Mutations in a minibinder against a Pontibacillus DUF4183 protein

The surface covered by the binder consisted of strands, loops and short helical segments of a DUF4183 domain-containing protein from Pontibacillus. The target sequence may represent one domain of that protein, and the binder was a helical miniprotein of 67 residues. All structures and binding effects were computed with a model, and none was measured.

Target sequence: MRKQTKLTHSALIRTLAAPKGCPNLYPPNPLPPQPKETLIKADVYYYYTVADGTKTIYTERDAIVEYGDQGIFPKEQCTYVNLFINGMIQPDAVYSTGNGYLILPEAPDAGVPIILQFVIMKI

Starting binder sequence: GLSLEEEAREMARAMGLSDEEEIDELVRIYKEAFARNGDDPNDPDVIERVLEAIQEFIRRLRRRRRQ

Backbone model:
């Protein structure tokens, strides 16, 4: 009876680069140093106005330009926008900005300060 | 950028409009106001006149709801 030697198929497999889950020995180097933290340039614009107690729509004509910028930017052109009414940050979902306008769901009380901060990060 | 329809729908959301018929009317008014007053969204006079049309529509809606 002829002895049957199981010829291992590993000879062919050893000549092929198979993904065996082996640790990557190349390169054995430690991770390169992380890049130095790079400051991201941002343009920041502020729009200031004061509520009259009746308006829910504000425009660039309502800006108090002595305190900030005149422009109102659409949210989609900014990295982010913050709205402050009487110094309180408003949830993003409750207001809308477009090109030159701000829409509020209700009129703030007369004399209440309204501040928009537009942040545009440049990469 | 957003289309005029998308902008008007964002306005409707911010104003608290949920009735689709009212939202569709706002979209039409917004588009027609640009057609009447000029198509330059960067012209402050155009924007002001367009927003006046929107404000008048909102005033009409509020009168109907009170009655």
């Amino acid at each position: 009876m002829r002895k049957q030697t199981k010829l291992t198929h590993s000879a062919l497999i050893r000549t092929l680069a198979a993904p065996k889950g082996c640790p990557n020995l190349y390169p054995p180097n430690p991770l390169p140093p992380q890049p130095k933290e790079t400051l991201i340039k941002a343009d920041v614009y502020y729009y200031y106005t004061v509520a009259d107690g009746t308006k829910t729509i504000y425009t660039e004509r309502d800006a108090i330009v002595e305190y900030g910028d005149q422009g109102i930017f659409p949210k989609e052109q900014c990295t982010y926008v913050n709205l402050f009414i009487n110094g309180m940050i408003q949830p993003d979902a409750v207001y809308s900005t477009g090109n030159g306008y701000l829409i509020l769901p209700e009129a703030p009380d007369a004399g209440v300060p309204i501040i928009l901060q537009f942040v545009i990060m440049k990469i | 950028g957003l289309s005029l329809e998308e902008e008007a729908r964002e306005m409707a959301r911010a104003m608290g409009l949920s009735d689709e018929e009212e939202i569709d009317e706002l979209v039409r008014i917004y588009k027609e106001a640009f057609a009447r007053n000029g198509d330059d969204p960067n012209d402050p006079d155009v924007i002001e006149r367009v927003l006046e049309a929107i404000q008048e529509f909102i005033r009409r809606l509020r009168r109907r709801r009170r009655q």

Initially, the binder's first helix lay against target Ala93, Tyr95, Ser96, Tyr101 and Ile103, its third helix against target Ile57 and Arg61, and a loop against target Asn99. Each variant was made from the best design so far and compared with it. All mutations were in the binder.

L2P replaced a leucine in the N-terminal loop that rested on target Glu76. Predicted binding was far weaker, and no reliable pose emerged. Proline may have restricted the backbone just ahead of the first helix, but there were no contacts to test that idea against.

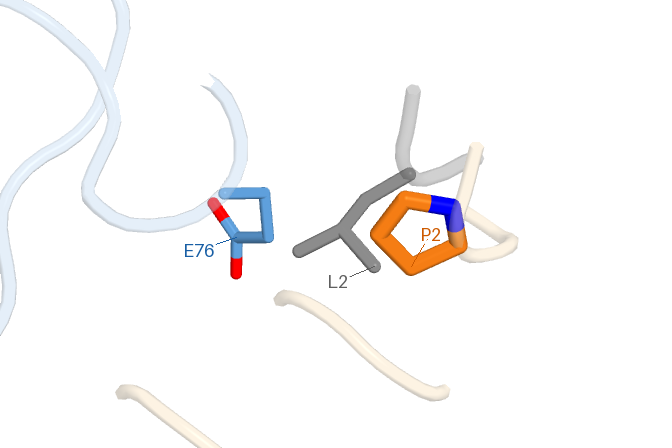
L2P near target Glu76, with the old side chain gray, the new one orange and target residues blue. In every panel, a dashed line is a polar contact in that particular model; a bond that most other predictions lack is treated as absent in the text.

A14V enlarged a first-helix alanine that touched target Tyr95, Ser96 and Ile103. This variant was a far better predicted binder and became the best design so far. Valine kept those contacts and added target Val94, Leu104 and Pro105, probably filling a largely nonpolar hollow. Binder Arg13 also lost an unfavorable approach to target Lys75, along with a backbone hydrogen bond to target Tyr95.

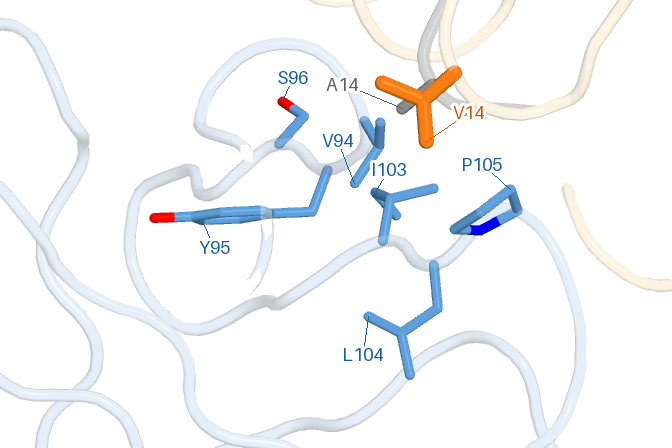
A14V with target Val94, Tyr95, Ser96, Ile103, Leu104 and Pro105.

L51Y changed a third-helix leucine lying on target Ile57 and Tyr101. The result was a much poorer predicted binder. The tyrosine touched target Lys55, Ile57 and Thr59 and hydrogen-bonded to the Ile57 backbone, but no longer met Tyr101. Its ring was probably too large for the space that leucine had occupied.

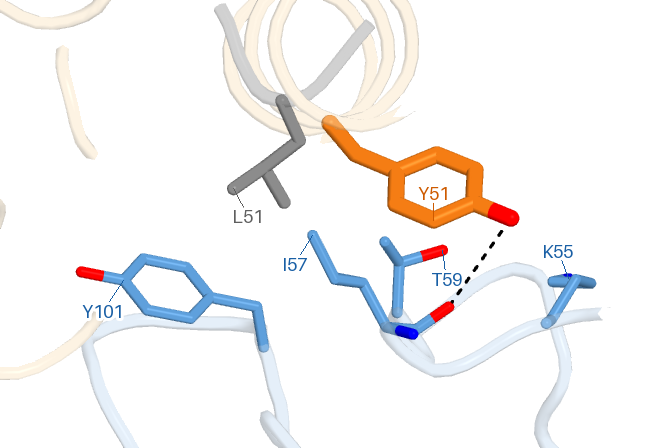
L51Y with target Lys55, Ile57, Thr59 and Tyr101.

E48Q neutralized a third-helix glutamate that hydrogen-bonded to target Thr59 and lay against Thr59 and Arg61. Predicted binding was weaker. Glutamine made the same contacts, so these did not explain the loss. A long side chain may have suited this spot less well without a charge to attract the arginine.

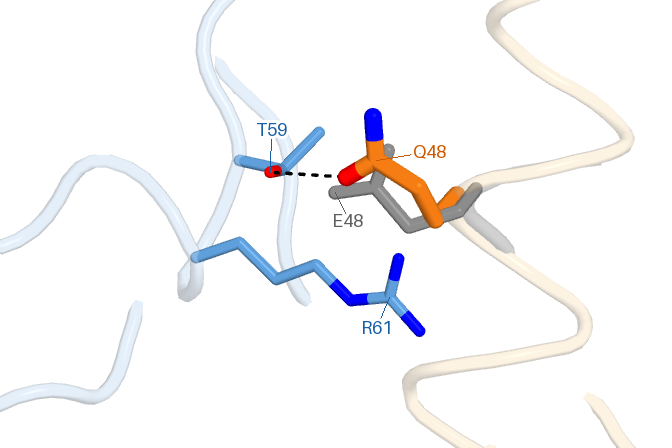
E48Q with target Thr59 and Arg61.

M11I exchanged a first-helix methionine that sat on target Tyr101 and Ile103. Predicted binding was essentially unchanged, and methionine was retained. Isoleucine covered the same residues, suggesting that either hydrophobic shape would serve, and binder Tyr30 gained a hydrogen bond to target Tyr101 without evident benefit.

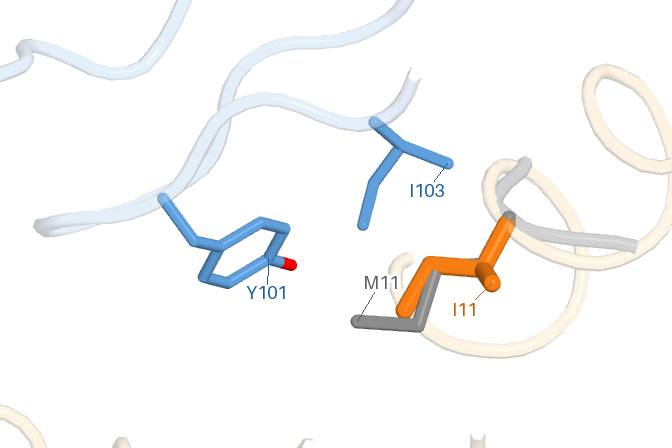
M11I with target Tyr101 and Ile103.

Y30E replaced a second-helix tyrosine that only grazed target Tyr101. The variant was a poorer predicted binder. Glutamate made no lasting contact with the target. So small a change at the interface explained little, and the ring may instead have supported the binder's own fold.

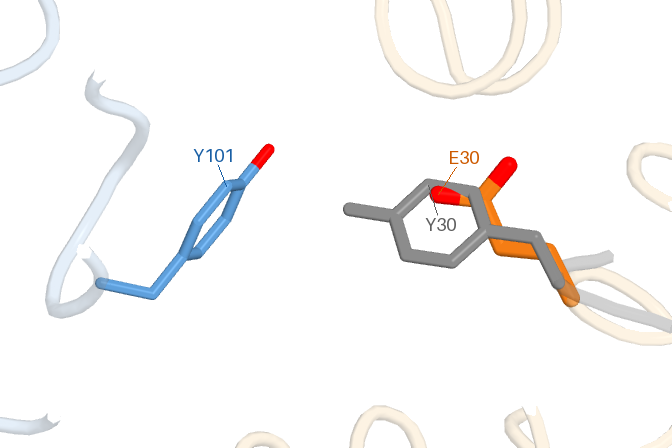
Y30E near target Tyr101.

L2F+P41L altered two loop residues, the leucine on target Glu76 and a proline whose backbone hydrogen-bonded to target Asn99. Together they gave weaker predicted binding. Phe2 still met Glu76, while Leu41 touched Asn99 without the hydrogen bond, and binder Asn42 lost its own bond to that residue. The proline may have held the loop in shape, although neither mutation was tested alone.

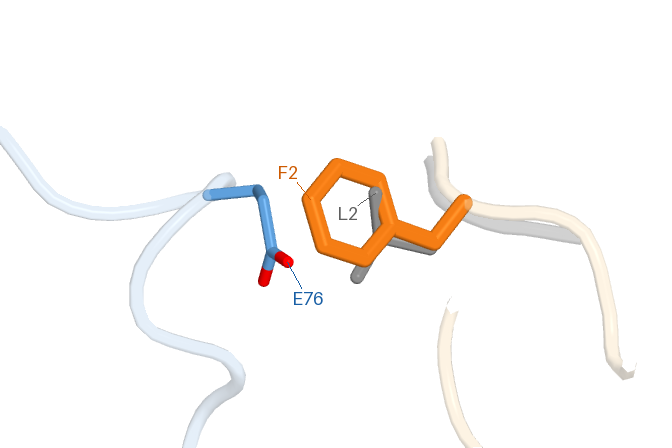
L2F with target Glu76.

R13Y+V14I changed neighbors in the first helix, where the arginine hydrogen-bonded to the backbone of target Ala93 and the valine occupied the hollow beside target Ile103. Predicted binding became weaker. Ile14 kept all the valine's contacts, whereas Tyr13 merely brushed Ala93. The lost hydrogen bond was a plausible cause, but the pair could not establish it.

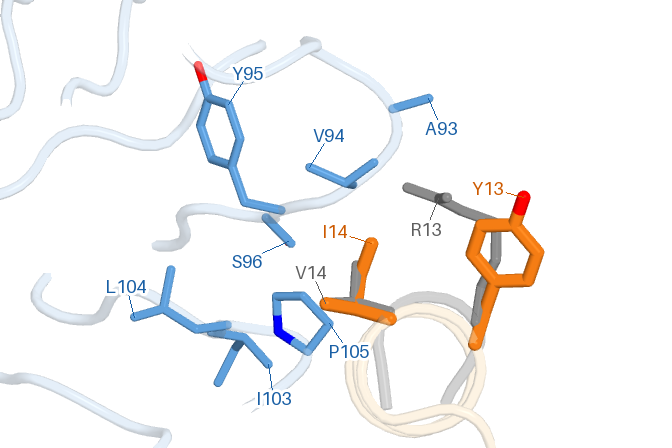
R13Y+V14I with target Ala93 to Ser96 and Ile103 to Pro105.

M15V+E48S shortened the first-helix methionine on target Ile103 and the glutamate on target Thr59 and Arg61. The combination was a better predicted binder, and both mutations were carried forward. Val15 stayed on Ile103, and Ser48 touched only Arg61. Binder Glu10 gained a hydrogen bond to target Ser96, while binder Leu51 and Ile54 reached target Thr59 and Ile57, respectively. Smaller side chains may have let the helices settle closer, though the credit could not be divided.

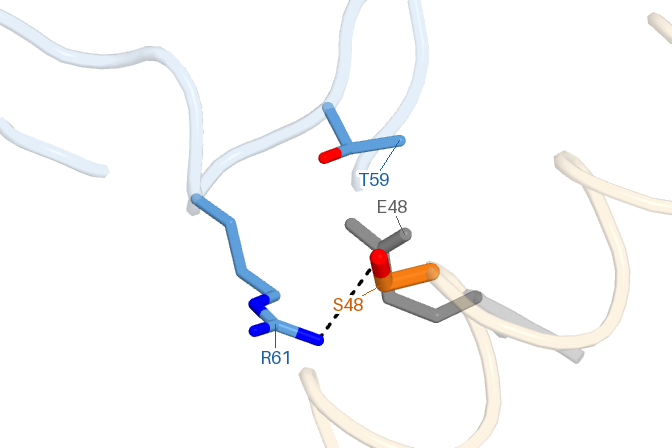
E48S with target Thr59 and Arg61.

L2M+V15P replaced the leucine, now only skimming target Glu76, and the valine on target Ile103. Predicted binding was much weaker, and the model could not place the binder with confidence. Proline lacks the backbone amide hydrogen used in a helix and may have distorted the first helix, but an effect of Met2 could not be excluded.

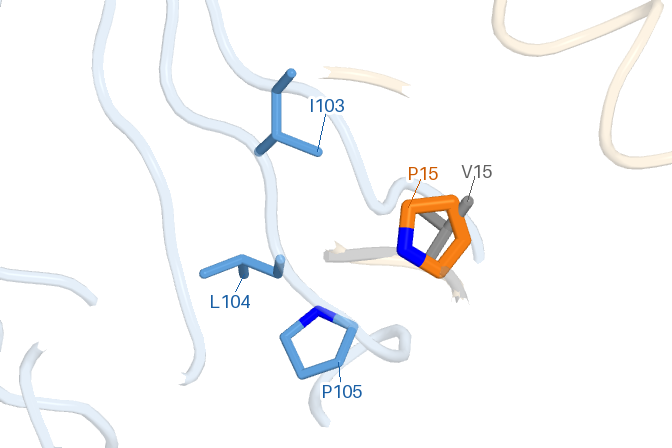
V15P with target Ile103, Leu104 and Pro105.

L2R+I47T changed two marginal contacts, the leucine near target Glu76 and a third-helix isoleucine near target Asn99 and Gly100. The variant was a comparable predicted binder and was not kept. Arg2 formed a salt bridge with Glu76 and a hydrogen bond to the backbone of target Thr97, while Thr47 remained marginal. The new bonds may have been too exposed to water to add much, or were offset by binder Gln55 losing contact with target Ile57.

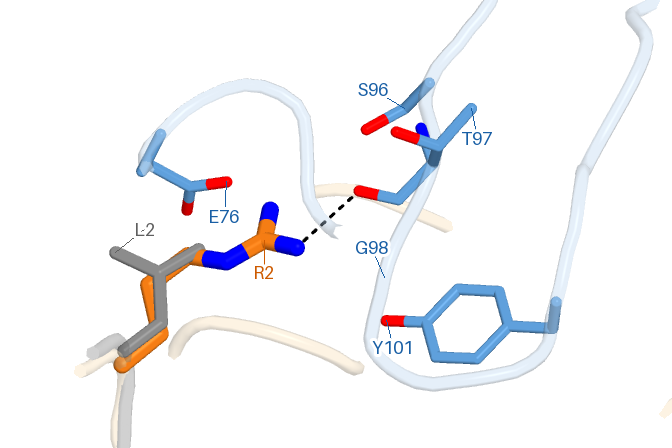
L2R with target Glu76, Ser96, Thr97, Gly98 and Tyr101.

V15H returned to the valine on target Ile103. Predicted binding was stronger, making this the best design so far. Histidine exchanged Ile103 for target Thr56 and Ile57, and hydrogen-bonded to both Thr56 and the backbone of target Leu104. Its compact polar ring apparently linked two stretches of the target, outweighing the loss of the bond from binder Glu10 to target Ser96.

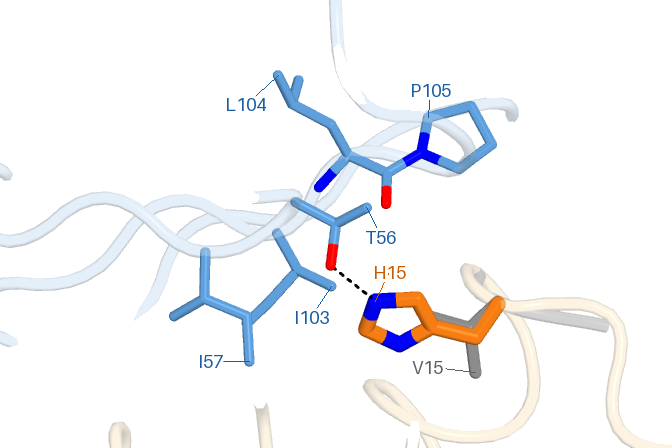
V15H with target Thr56, Ile57, Ile103, Leu104 and Pro105.

V14I, this time alone, extended the valine lying on target Tyr95, Ser96, Ile103, Leu104 and Pro105. It made no appreciable difference to predicted binding, and valine stayed. Isoleucine added only target Val94, so the hollow seemed adequately filled already. This also pointed to R13Y as the likelier liability in the earlier pair.

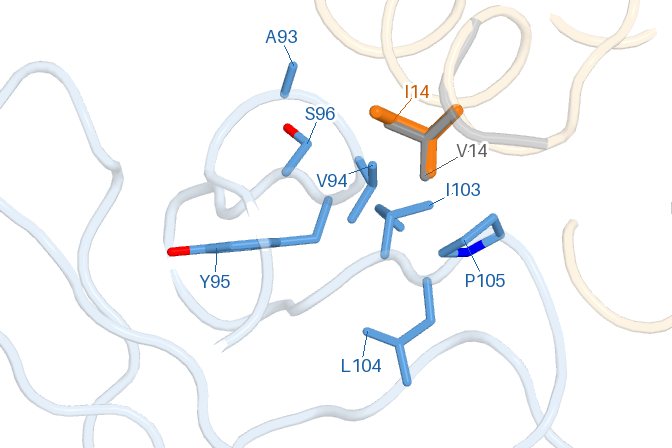
V14I with target Ala93 to Ser96 and Ile103 to Pro105.

R59D+R66A removed two third-helix arginines, the first hydrogen-bonded to target Thr54 and the second making no persistent contact. Predicted binding stayed about level, and the pair was set aside. Neither new residue engaged the target, suggesting that the bond to Thr54 was dispensable.

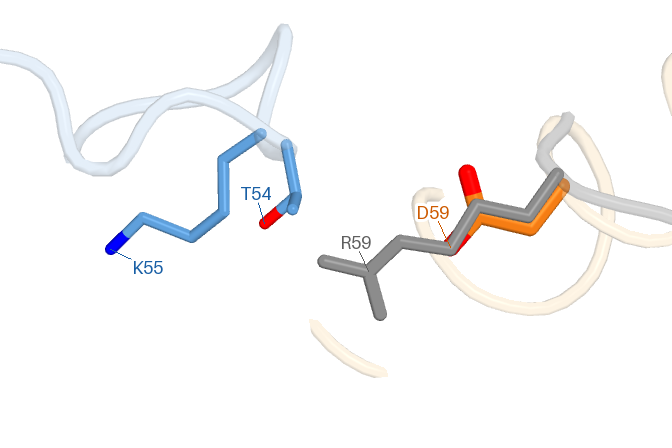
R59D near target Thr54 and Lys55.

H15Y+S48D replaced the histidine linking target Thr56 and Leu104 and the serine lightly touching target Thr59 and Arg61. This produced a poorer predicted binder. Asp48 formed a salt bridge with Arg61. Tyr15 kept the Thr56 hydrogen bond and touched target Ile103, but lost Ile57 and the Leu104 bond. Binder Leu51 and Gln55 also lost contacts, so either mutation may have displaced the third helix.

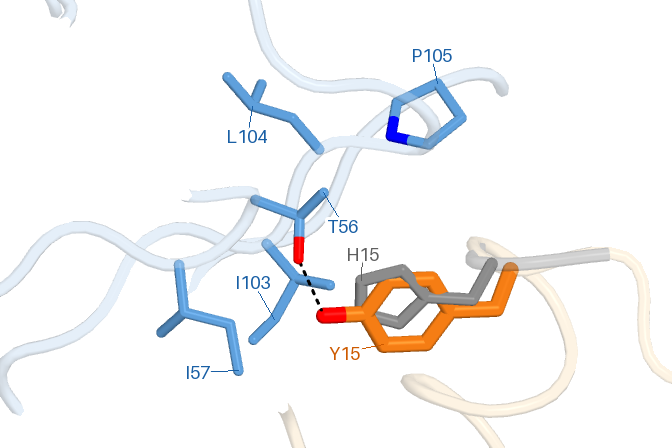
H15Y with target Thr56, Ile57, Ile103, Leu104 and Pro105.

E7P+R13H changed a first-helix glutamate that scarcely reached target Tyr101 and the arginine bonded to the backbone of target Ala93. The pair gave weaker predicted binding. Pro7 remained at the fringe, and His13 made no sustained contact. As with Tyr13, the Ala93 bond was gone, although proline in the helix could also have been responsible.

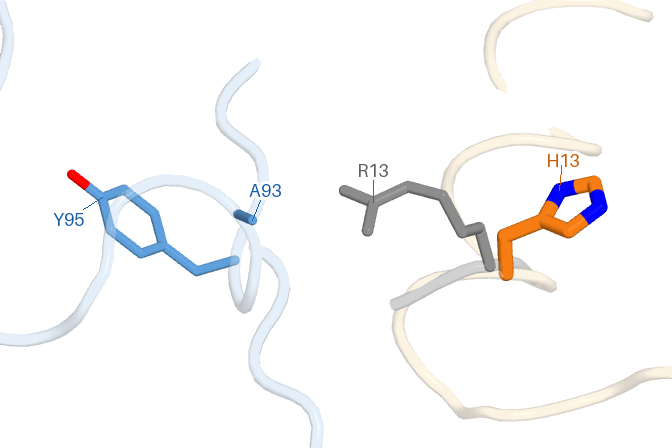
R13H near target Ala93 and Tyr95.

E7Y altered only that glutamate at the edge of target Tyr101. The variant was a far poorer predicted binder, with no dependable pose. A bulky ring may have crowded the target or the binder's own core, but no contacts were available to confirm this.

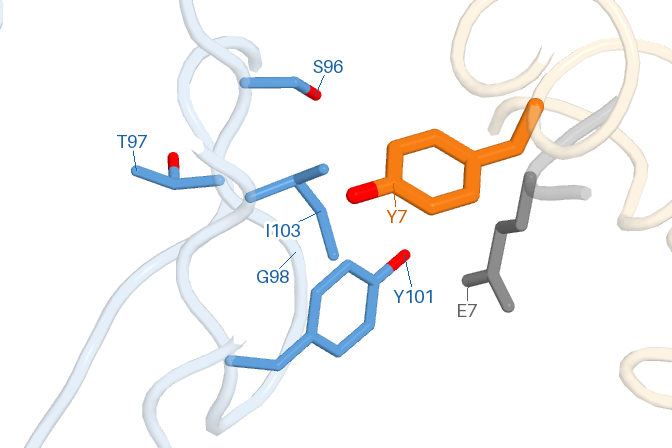
E7Y laid onto the earlier design's pose, with target Ser96, Thr97, Gly98, Tyr101 and Ile103.

E10R reversed the charge of a first-helix glutamate resting on target Ser96. Predicted binding was far weaker. Arginine nevertheless formed a salt bridge with target Glu76 and hydrogen bonds to target Ser96, Tyr101 and the Thr97 backbone, gains that did not account for the outcome. Binder Arg13 lost its bond to target Ala93, perhaps because the two arginines, one helical turn apart, repelled each other.

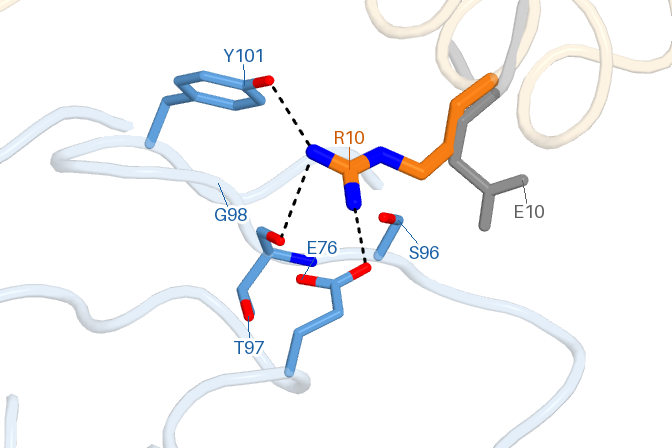
E10R with target Glu76, Ser96, Thr97, Gly98 and Tyr101.

L2F+L51I replaced the leucine skimming target Glu76 and the leucine on target Ile57, Thr59 and Tyr101. Predicted binding was much the same, and neither mutation was kept. Phe2 lay on Glu76, and Ile51 preserved the leucine's contacts, consistent with a preference for this size of side chain. Small gains elsewhere may have balanced the loss of the bond from binder His15 to target Leu104.

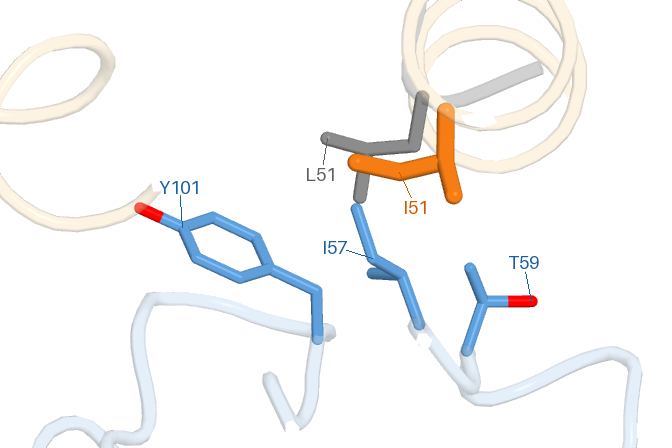
L51I with target Ile57, Thr59 and Tyr101.

The best design overall carried A14V+M15H+E48S relative to the start. It was a far better predicted binder than the starting design, and its interface was modelled with confidence.

Final binder sequence: GLSLEEEAREMARVHGLSDEEEIDELVRIYKEAFARNGDDPNDPDVISRVLEAIQEFIRRLRRRRRQ

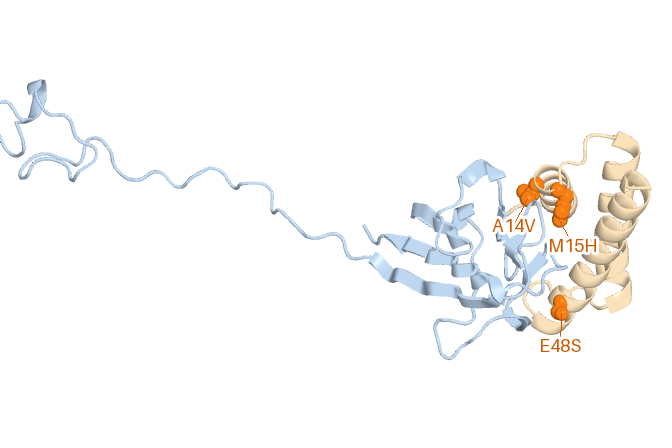
The final complex, with the target pale blue, the binder pale orange and side chains that differ from the start as orange spheres.

The predictions favored a hydrophobic center bordered by well-placed hydrogen bonds. Binder position 14 called for valine or isoleucine in the hollow around target Tyr95, Ile103, Leu104 and Pro105. Position 11 accepted methionine or isoleucine over target Tyr101 and Ile103, and position 51 suited leucine, and apparently isoleucine, over target Ile57 and Tyr101. At the border, the predictions favored His15 between target Thr56 and Leu104 and, less certainly, Arg13 at the target Ala93 backbone, the Pro41 and Asn42 loop at target Asn99, and a small serine at position 48.

The predictions disfavored tyrosine at binder positions 7 and 51, arginine at 10, glutamate at 30, glutamine at 48 and proline at 2, and probably proline within the first helix. No variant that added a salt bridge to target Glu76 or Arg61 was a better predicted binder, so a close fit appeared to matter more than additional charge pairs.